The target was a ribosomal protein S18 acetylase RimI-like enzyme from Actinoplanes, or possibly one domain of it.

Target sequence: MEDLRRRVQGYLLQHAGVAEGEVRVLEVAAARPVGLPPGGELILVGETSGVAVIRENLDVNERGFDPAAPAVTEGQAEGFRAQLRGAAAVTLRVEGRAVSAGMMLPVHDGVTELTGIATLAAYRGRGCAQVVTAALVEVAGARGAEVVFVRSVRAGLYARVGFRSL

Starting binder sequence: FWIKYMEIQSMSKEDKEKVLKELEEKYEEEKKKYEEAKKNGNDDDMEQSEKMIIALEYQIAAAKK

In silico complex, binder last:
Amino acid sequence: MEDLRRRVQGYLLQHAGVAEGEVRVLEVAAARPVGLPPGGELILVGETSGVAVIRENLDVNERGFDPAAPAVTEGQAEGFRAQLRGAAAVTLRVEGRAVSAGMMLPVHDGVTELTGIATLAAYRGRGCAQVVTAALVEVAGARGAEVVFVRSVRAGLYARVGFRSL
Amino acid sequence: FWIKYMEIQSMSKEDKEKVLKELEEKYEEEKKKYEEAKKNGNDDDMEQSEKMIIALEYQIAAAKK
């Protein structure tokens, strides 16, 4: 526990320059499964993905933060490709519509942060963020993470995936 | 979050210095919103402010590089 706290704090100081927030941590081996909703599809987004796939992920992120956000341009999506080196993102589609998105940051010393998790307003309260979170944990494990963390006041949401307060 | 972050990464040193002041002001404003929401027990507002604070932290870090 104290060793985990030190590693998470180190990650935050190095990448965000701070060590504040409601940190919730998960050892990847302890992850709990989360089922897809009816009609759900998970799309892995990486450095080699087509620009339309990257654009879709960014659009959901932007509109999940701000419903009035302008449409992401192809140029912006192509620029985001560089942020996906050593990282990955996930899009959840429901009945062909992208509704939730999130990202895992580059792994450092077996640790990574999941961030940018957003769900379109019309689709909130349906477990979409849990599905995206669980998918990102699986991807993080495949990328060498032993520990993932989030910063969120939503303890119940993340507890269902296996996260605990640090 | 990411669009603003990438815009900052590509800025000149001079432009980064200008935006840094703006971001730090927004960061302090958002921290105040977070504390008000916490005091009032408004979980939705707390989460919204928390998301904005985290985005601003990464954006500020990019502006300092």

All structures and binding changes described here were computed predictions, and none was measured.

The first step, E47W+E57Y, replaced two glutamates in binder helix 3 that formed salt bridges with target Arg154 and Arg151, respectively. Relative to the starting design, the initial reference, it weakened the predicted association and was discarded. Both rings lay against the arginines, and binder Tyr57 hydrogen-bonded to the backbone of target Val18, but this apparently did not repay the lost charge pairing.

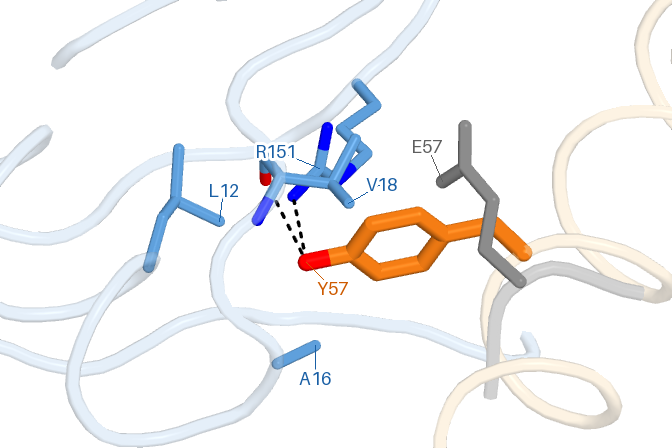
E57Y beside target Ala16, Val18 and Arg151, with the old side chain gray, the new one orange and target residues blue. Only one of the repeated predictions is pictured each time, with dashes for its possible hydrogen bonds; a bond that most other predictions lack is treated as absent in the text.

Q9E+M46N altered binder Gln9, hydrogen-bonded to target Gln83, and Met46, resting on target Val153. Once these mutations were made, the modelled interaction was undermined, and the reference stood. Binder Glu9 kept the hydrogen bond while Asn46 made no lasting contact, so lost nonpolar packing may have contributed.

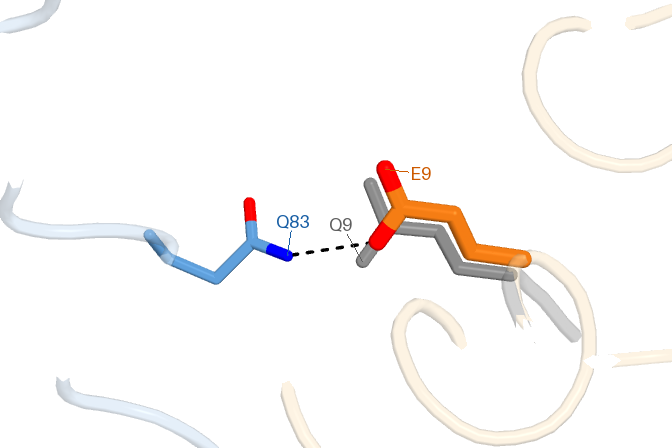
Q9E beside target Gln83.

I3V+Y27K changed Ile3 in binder helix 1, which touched target Glu62, Val72 and Gln76, and Tyr27 in helix 2, which grazed target Val18. The predicted interface was plausibly more stable, and this design became the reference. Binder Val3 traded target Val72 for Leu58 and gained a backbone hydrogen bond to Glu62, while Lys27 remained peripheral. The smaller valine may have seated the helix more closely.

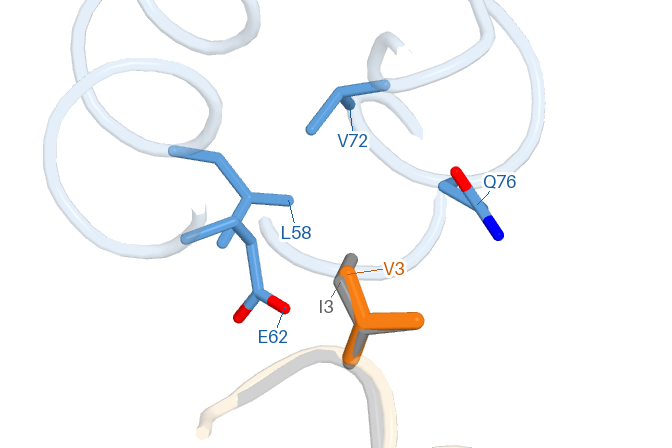
I3V among target Leu58, Glu62, Val72 and Gln76.

W2F+K65Q paired binder Trp2, nestled among target Leu58, Phe80, Met103, Leu105 and Thr115, with the binder's terminal Lys65, which lay clear of the target. Versus the reference, the variant was predicted to bind worse and was dropped. Binder Gln65 also stayed clear, and Phe2 kept most of the pocket but missed target Leu105. A single ring probably filled this largely hydrophobic space less well.

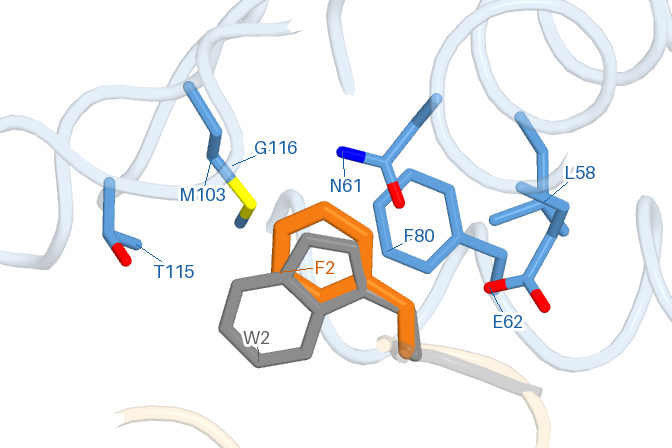
W2F among target Leu58, Phe80, Met103 and Thr115.

Y5W+Y58G replaced binder Tyr5, lying against target Gln83, and Tyr58, which touched target His15, Ala16 and Leu105 and hydrogen-bonded to Glu113. It greatly weakened the predicted association and was rejected. Binder Trp5 still met target Gln83, but Gly58 lost all of the tyrosine's contacts. That loss, together with glycine's poor helix propensity, was the likelier cause.

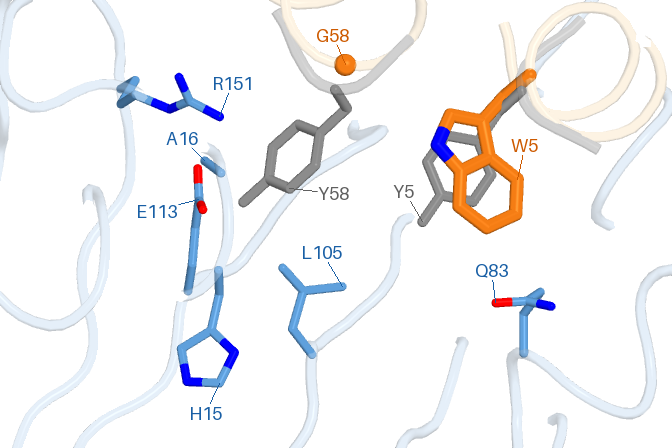
Y5W+Y58G with target His15, Ala16, Gln83, Leu105 and Glu113.

V3L+E47R enlarged binder Val3, set against target Leu58, Glu62 and Gln76, and reversed the charge of Glu47, the partner of target Arg154. With these mutations the computed interaction was undermined, so neither was kept. Binder Leu3 retained the same neighbours, whereas Arg47 brought a positive charge close to target Arg154, suggesting repulsion.

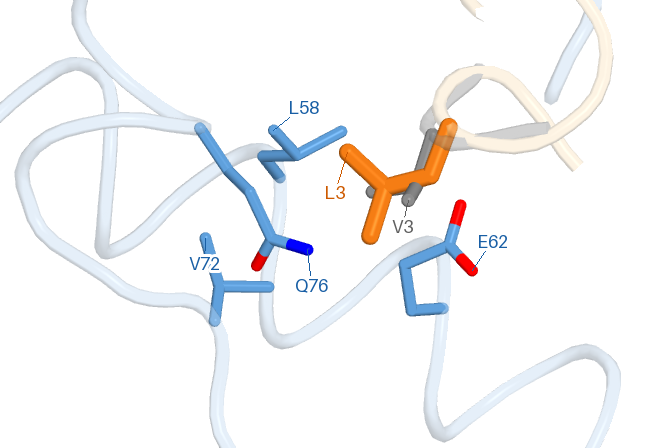
V3L among target Leu58, Glu62, Val72 and Gln76.

Q9K+A61L changed binder Gln9, bonded to target Gln83, and Ala61, which touched target Ala16. The modelled interface was plausibly less stable, and the reference was retained. Binder Lys9 scarcely reached its partner, Leu61 found no new one, and Tyr58 slipped off target His15. The extra bulk seemingly offered nothing to offset the missing hydrogen bond.

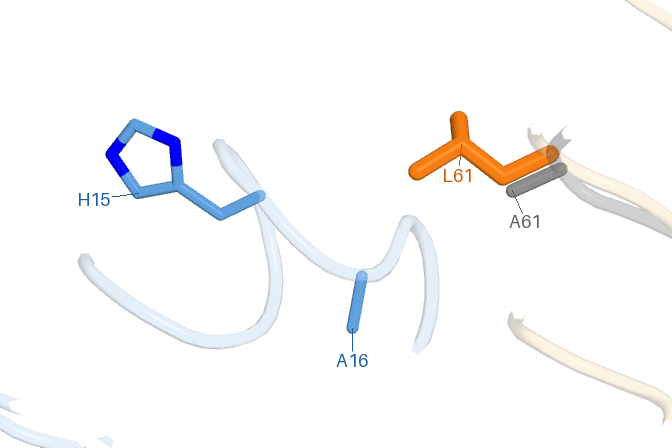
A61L beside target His15 and Ala16.

E50D+I54V shortened two residues in binder helix 3: Glu50, which contacted target Ser152 and Val153 and hydrogen-bonded to the latter's backbone, and Ile54, which leaned on target Arg151. The variant was predicted to bind better and became the reference. Binder Asp50 kept the backbone bond, added a hydrogen bond to target Ser152 and reached Arg154, while Val54 stayed on target Arg151. Elsewhere, binder Lys27 now paired with target Glu20. The shorter acid probably fitted more snugly against the target's strand.

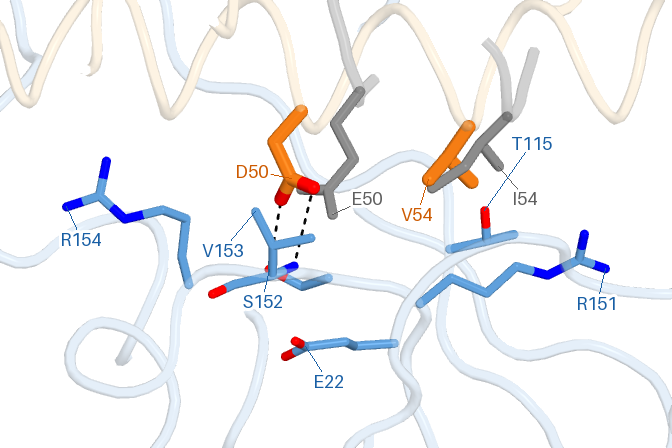
E50D+I54V along target Arg151, Ser152, Val153 and Arg154.

W2Y+E47F replaced binder Trp2, in the pocket around target Phe80 and Met103, and Glu47, by then only brushing target Arg154 and Leu157. Relative to the reference, the predicted association was much weaker, and the pair was discarded. Binder Tyr2 hydrogen-bonded to target Thr115, and Phe47 settled on target Leu157. The new polar bonds may have been poor compensation for the larger tryptophan ring.

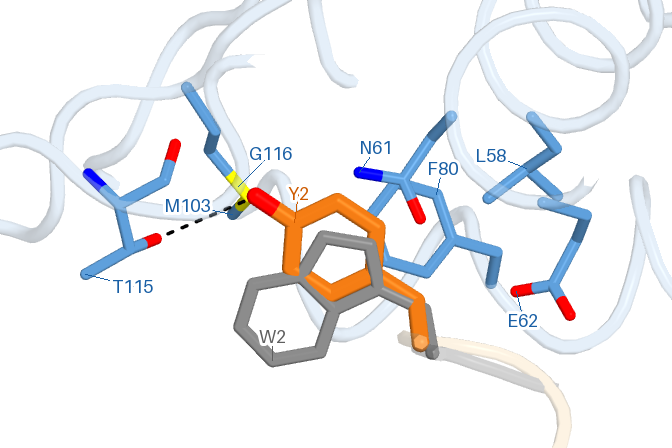
W2Y among target Leu58, Phe80, Met103 and Thr115.

F1L+Q48Y altered the binder's N-terminal Phe1, which lay on target Phe65 and Gly116, and Gln48, which touched target Arg124. Once both were introduced, the modelled interaction was undermined, leaving the reference in place. Binder Leu1 kept its backbone bonds to target Asn61 and Glu62 but left Gly116, while Tyr48 turned to target Phe65 and bonded to its backbone. These contacts did not clearly explain the decline.

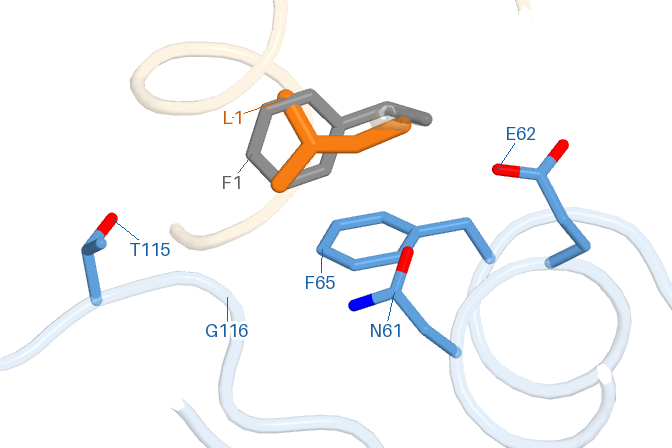
F1L near target Asn61, Glu62, Phe65 and Gly116.

V3I+D50E restored the starting residues at binder Val3, beside target Leu58, and Asp50, on the target's Ser152 to Arg154 stretch. The predicted interface was plausibly far less stable, and the reversion was rejected. Binder Ile3 lost target Leu58, and Glu50 kept its hydrogen bonds but lost target Arg154, consistent with shorter side chains fitting both sites better.

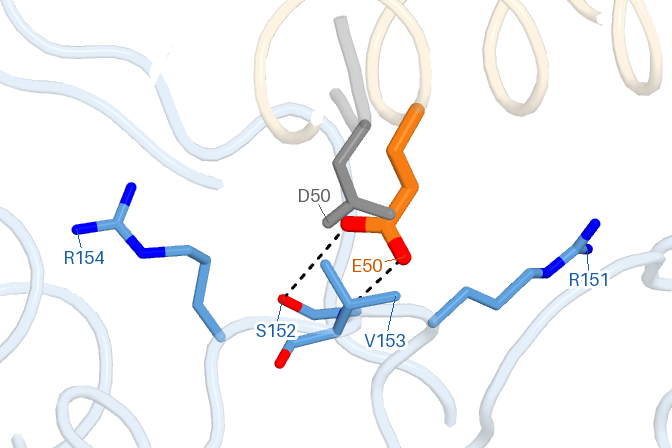
D50E beside target Ser152, Val153 and Arg154.

Q9S+K51M changed binder Gln9, the partner of target Gln83, and Lys51, which lay across target Phe65 and hydrogen-bonded to the backbone of Ile117. The variant was predicted to bind far worse and was dropped. Binder Ser9 fell out of contact, and Met51 touched target Phe65 and Ala118 but had no amine to donate a hydrogen bond. Either missing bond could have mattered.

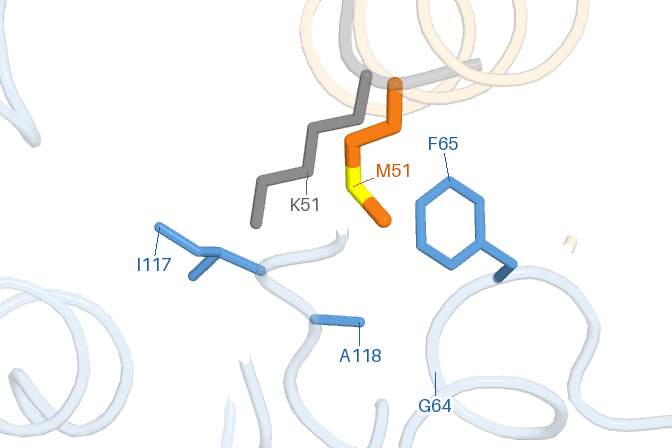
K51M among target Phe65, Ile117 and Ala118.

S10K+K51S combined binder Ser10, which had no stable target contact, with that same Lys51 spanning target Phe65 and Ile117. It markedly weakened the predicted association and was not adopted. Binder Lys10 stayed off the interface, and Ser51 still touched target Phe65 but lost the bond to Ile117. As with methionine, this pointed to the value of lysine's long, amine-tipped chain.

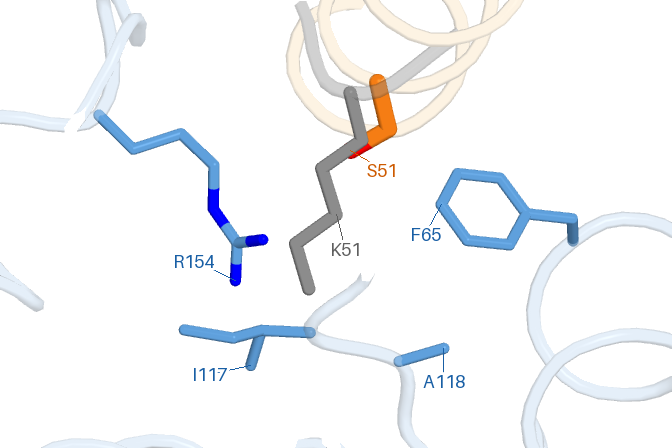
K51S near target Phe65 and Ile117.

M46S+Y58L replaced binder Met46, now against target Arg154, and Tyr58, which rested on target Leu105, Thr115 and Arg151 and bonded to Glu113. After these mutations the computed interaction was severely undermined, and the reference stood. Binder Ser46 hydrogen-bonded to target Arg154, but Leu58 retained only target Thr115. Position 58 thus appeared to need the reach and hydroxyl of tyrosine.

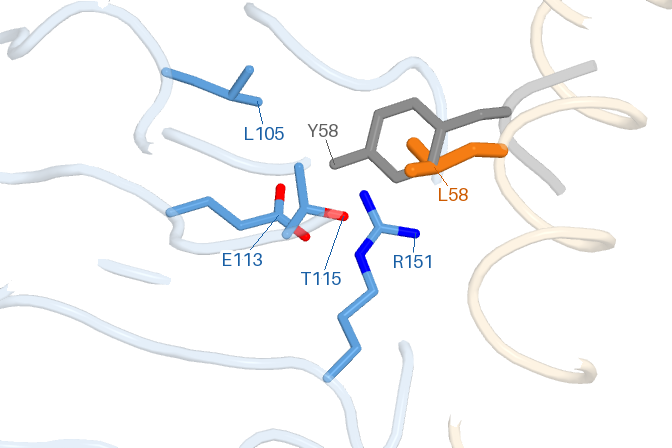
Y58L among target Leu105, Glu113, Thr115 and Arg151.

F1M+M52R altered binder Phe1 and Met52, both of which touched target Phe65. The modelled interface was plausibly more stable, and this design became the reference. Binder Met1 kept that contact and its backbone bonds, and Arg52 hydrogen-bonded to the backbone of target Phe65, a possible source of the gain. Like leucine earlier, Met1 gave up target Gly116, so that contact seemed dispensable.

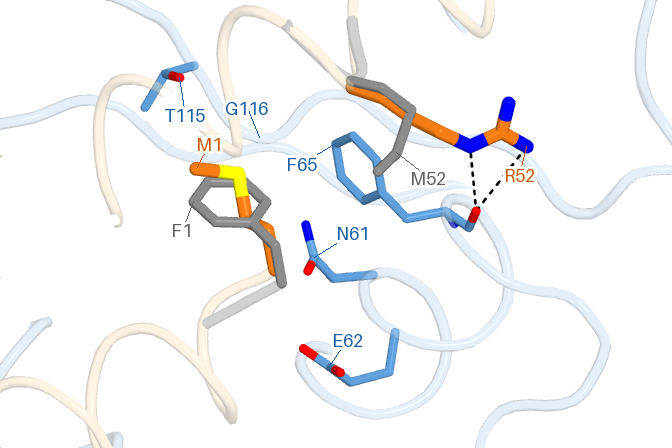
F1M+M52R near target Asn61, Glu62 and Phe65.

V54F+E57R changed binder Val54, lying on target Arg151, and Glu57, which formed a salt bridge with that arginine but sat near the like-charged target Glu20. Versus the reference, it was predicted to bind worse and was discarded. Binder Phe54 shifted to target Phe65 and Thr115, and Arg57 paired with target Glu20. Both had left Arg151, apparently the more valuable partner.

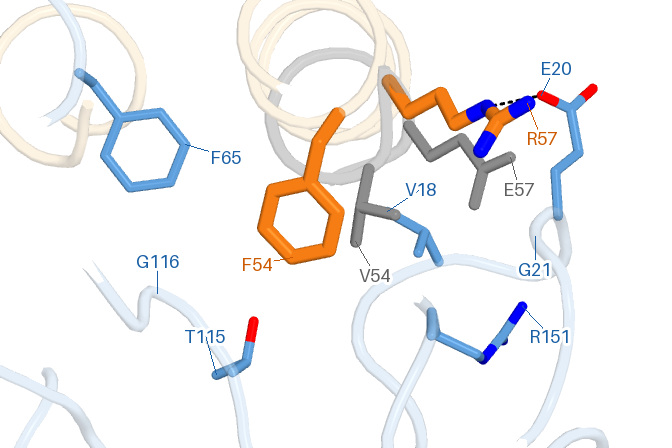
V54F+E57R with target Glu20, Phe65, Thr115 and Arg151.

D43N+D50E modified binder Asp43, salt-bridged to target Arg154, and Asp50, which also touched it. This weakened the predicted association, and neither mutation was kept. The neutral binder Asn43 lost contact, and Glu50 again kept its hydrogen bonds without reaching target Arg154. A looser hold on that arginine was the likely cost.

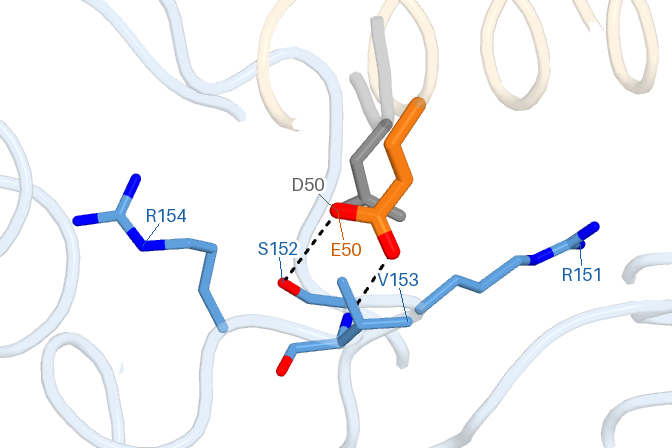
D50E beside target Ser152, Val153 and Arg154.

M46L+D50Q replaced binder Met46, against target Arg154, and Asp50, hydrogen-bonded to target Ser152 and Val153. Once they were made, the modelled interaction was undermined, and the reference was unchanged. Both new residues touched target Val153, but binder Gln50 formed neither hydrogen bond, suggesting again that the site preferred a short carboxylate.

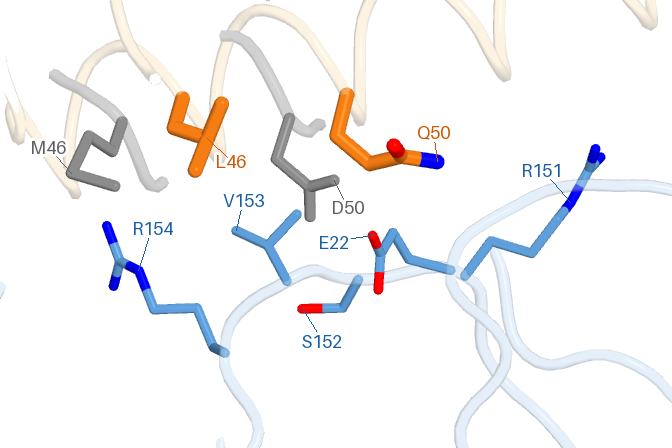
M46L+D50Q near target Ser152, Val153 and Arg154.

W2L+E47Y changed binder Trp2, in its hydrophobic pocket, and Glu47, once more salt-bridged to target Arg154. The predicted interface was plausibly less stable, and the variant was rejected. Binder Leu2 no longer reached target Met103 or Thr115, and Tyr47 lay on target Val153 and Arg154 without a charge to pair. An underfilled pocket and the lost salt bridge may both have contributed.

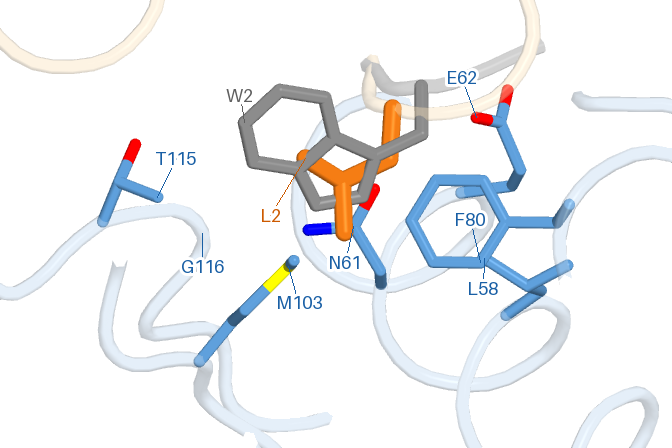
W2L among target Leu58, Phe80, Met103 and Thr115.

The best design overall carried F1M+I3V+Y27K+E50D+M52R+I54V. It was predicted to bind far better than the starting design, with a confidently modelled interface.

Final binder sequence: MWVKYMEIQSMSKEDKEKVLKELEEKKEEEKKKYEEAKKNGNDDDMEQSDKRIVALEYQIAAAKK

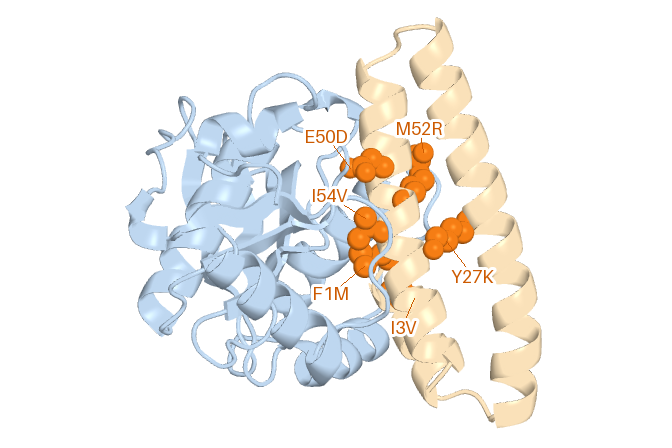
The final complex, with the target pale blue, the binder pale orange and side chains that differ from the start shown as orange spheres.

Because mutations came in pairs, individual preferences remained inferences. At the binder's N-terminus, the predictions favored backbone hydrogen bonds to target Asn61 and Glu62, tryptophan at position 2 to fill the pocket lined by target Leu58, Phe80 and Met103, a compact valine at 3, and glutamine at 9 facing target Gln83. In helix 3 they favored aspartate at 50 against target Ser152 to Arg154, acids at 43 and 47 for target Arg154, and valine at 54 with glutamate at 57 for target Arg151. Lysine at 51 and arginine at 52 supplied long hydrogen-bond donors to the target backbone at Ile117 and Phe65, and tyrosine at 58 combined packing with a bond to target Glu113. The predictions disfavored shrinking binder Trp2 or Tyr58, lengthening Asp50, removing the amine of Lys51, and replacing the acids that faced the target's arginines with neutral or positive residues.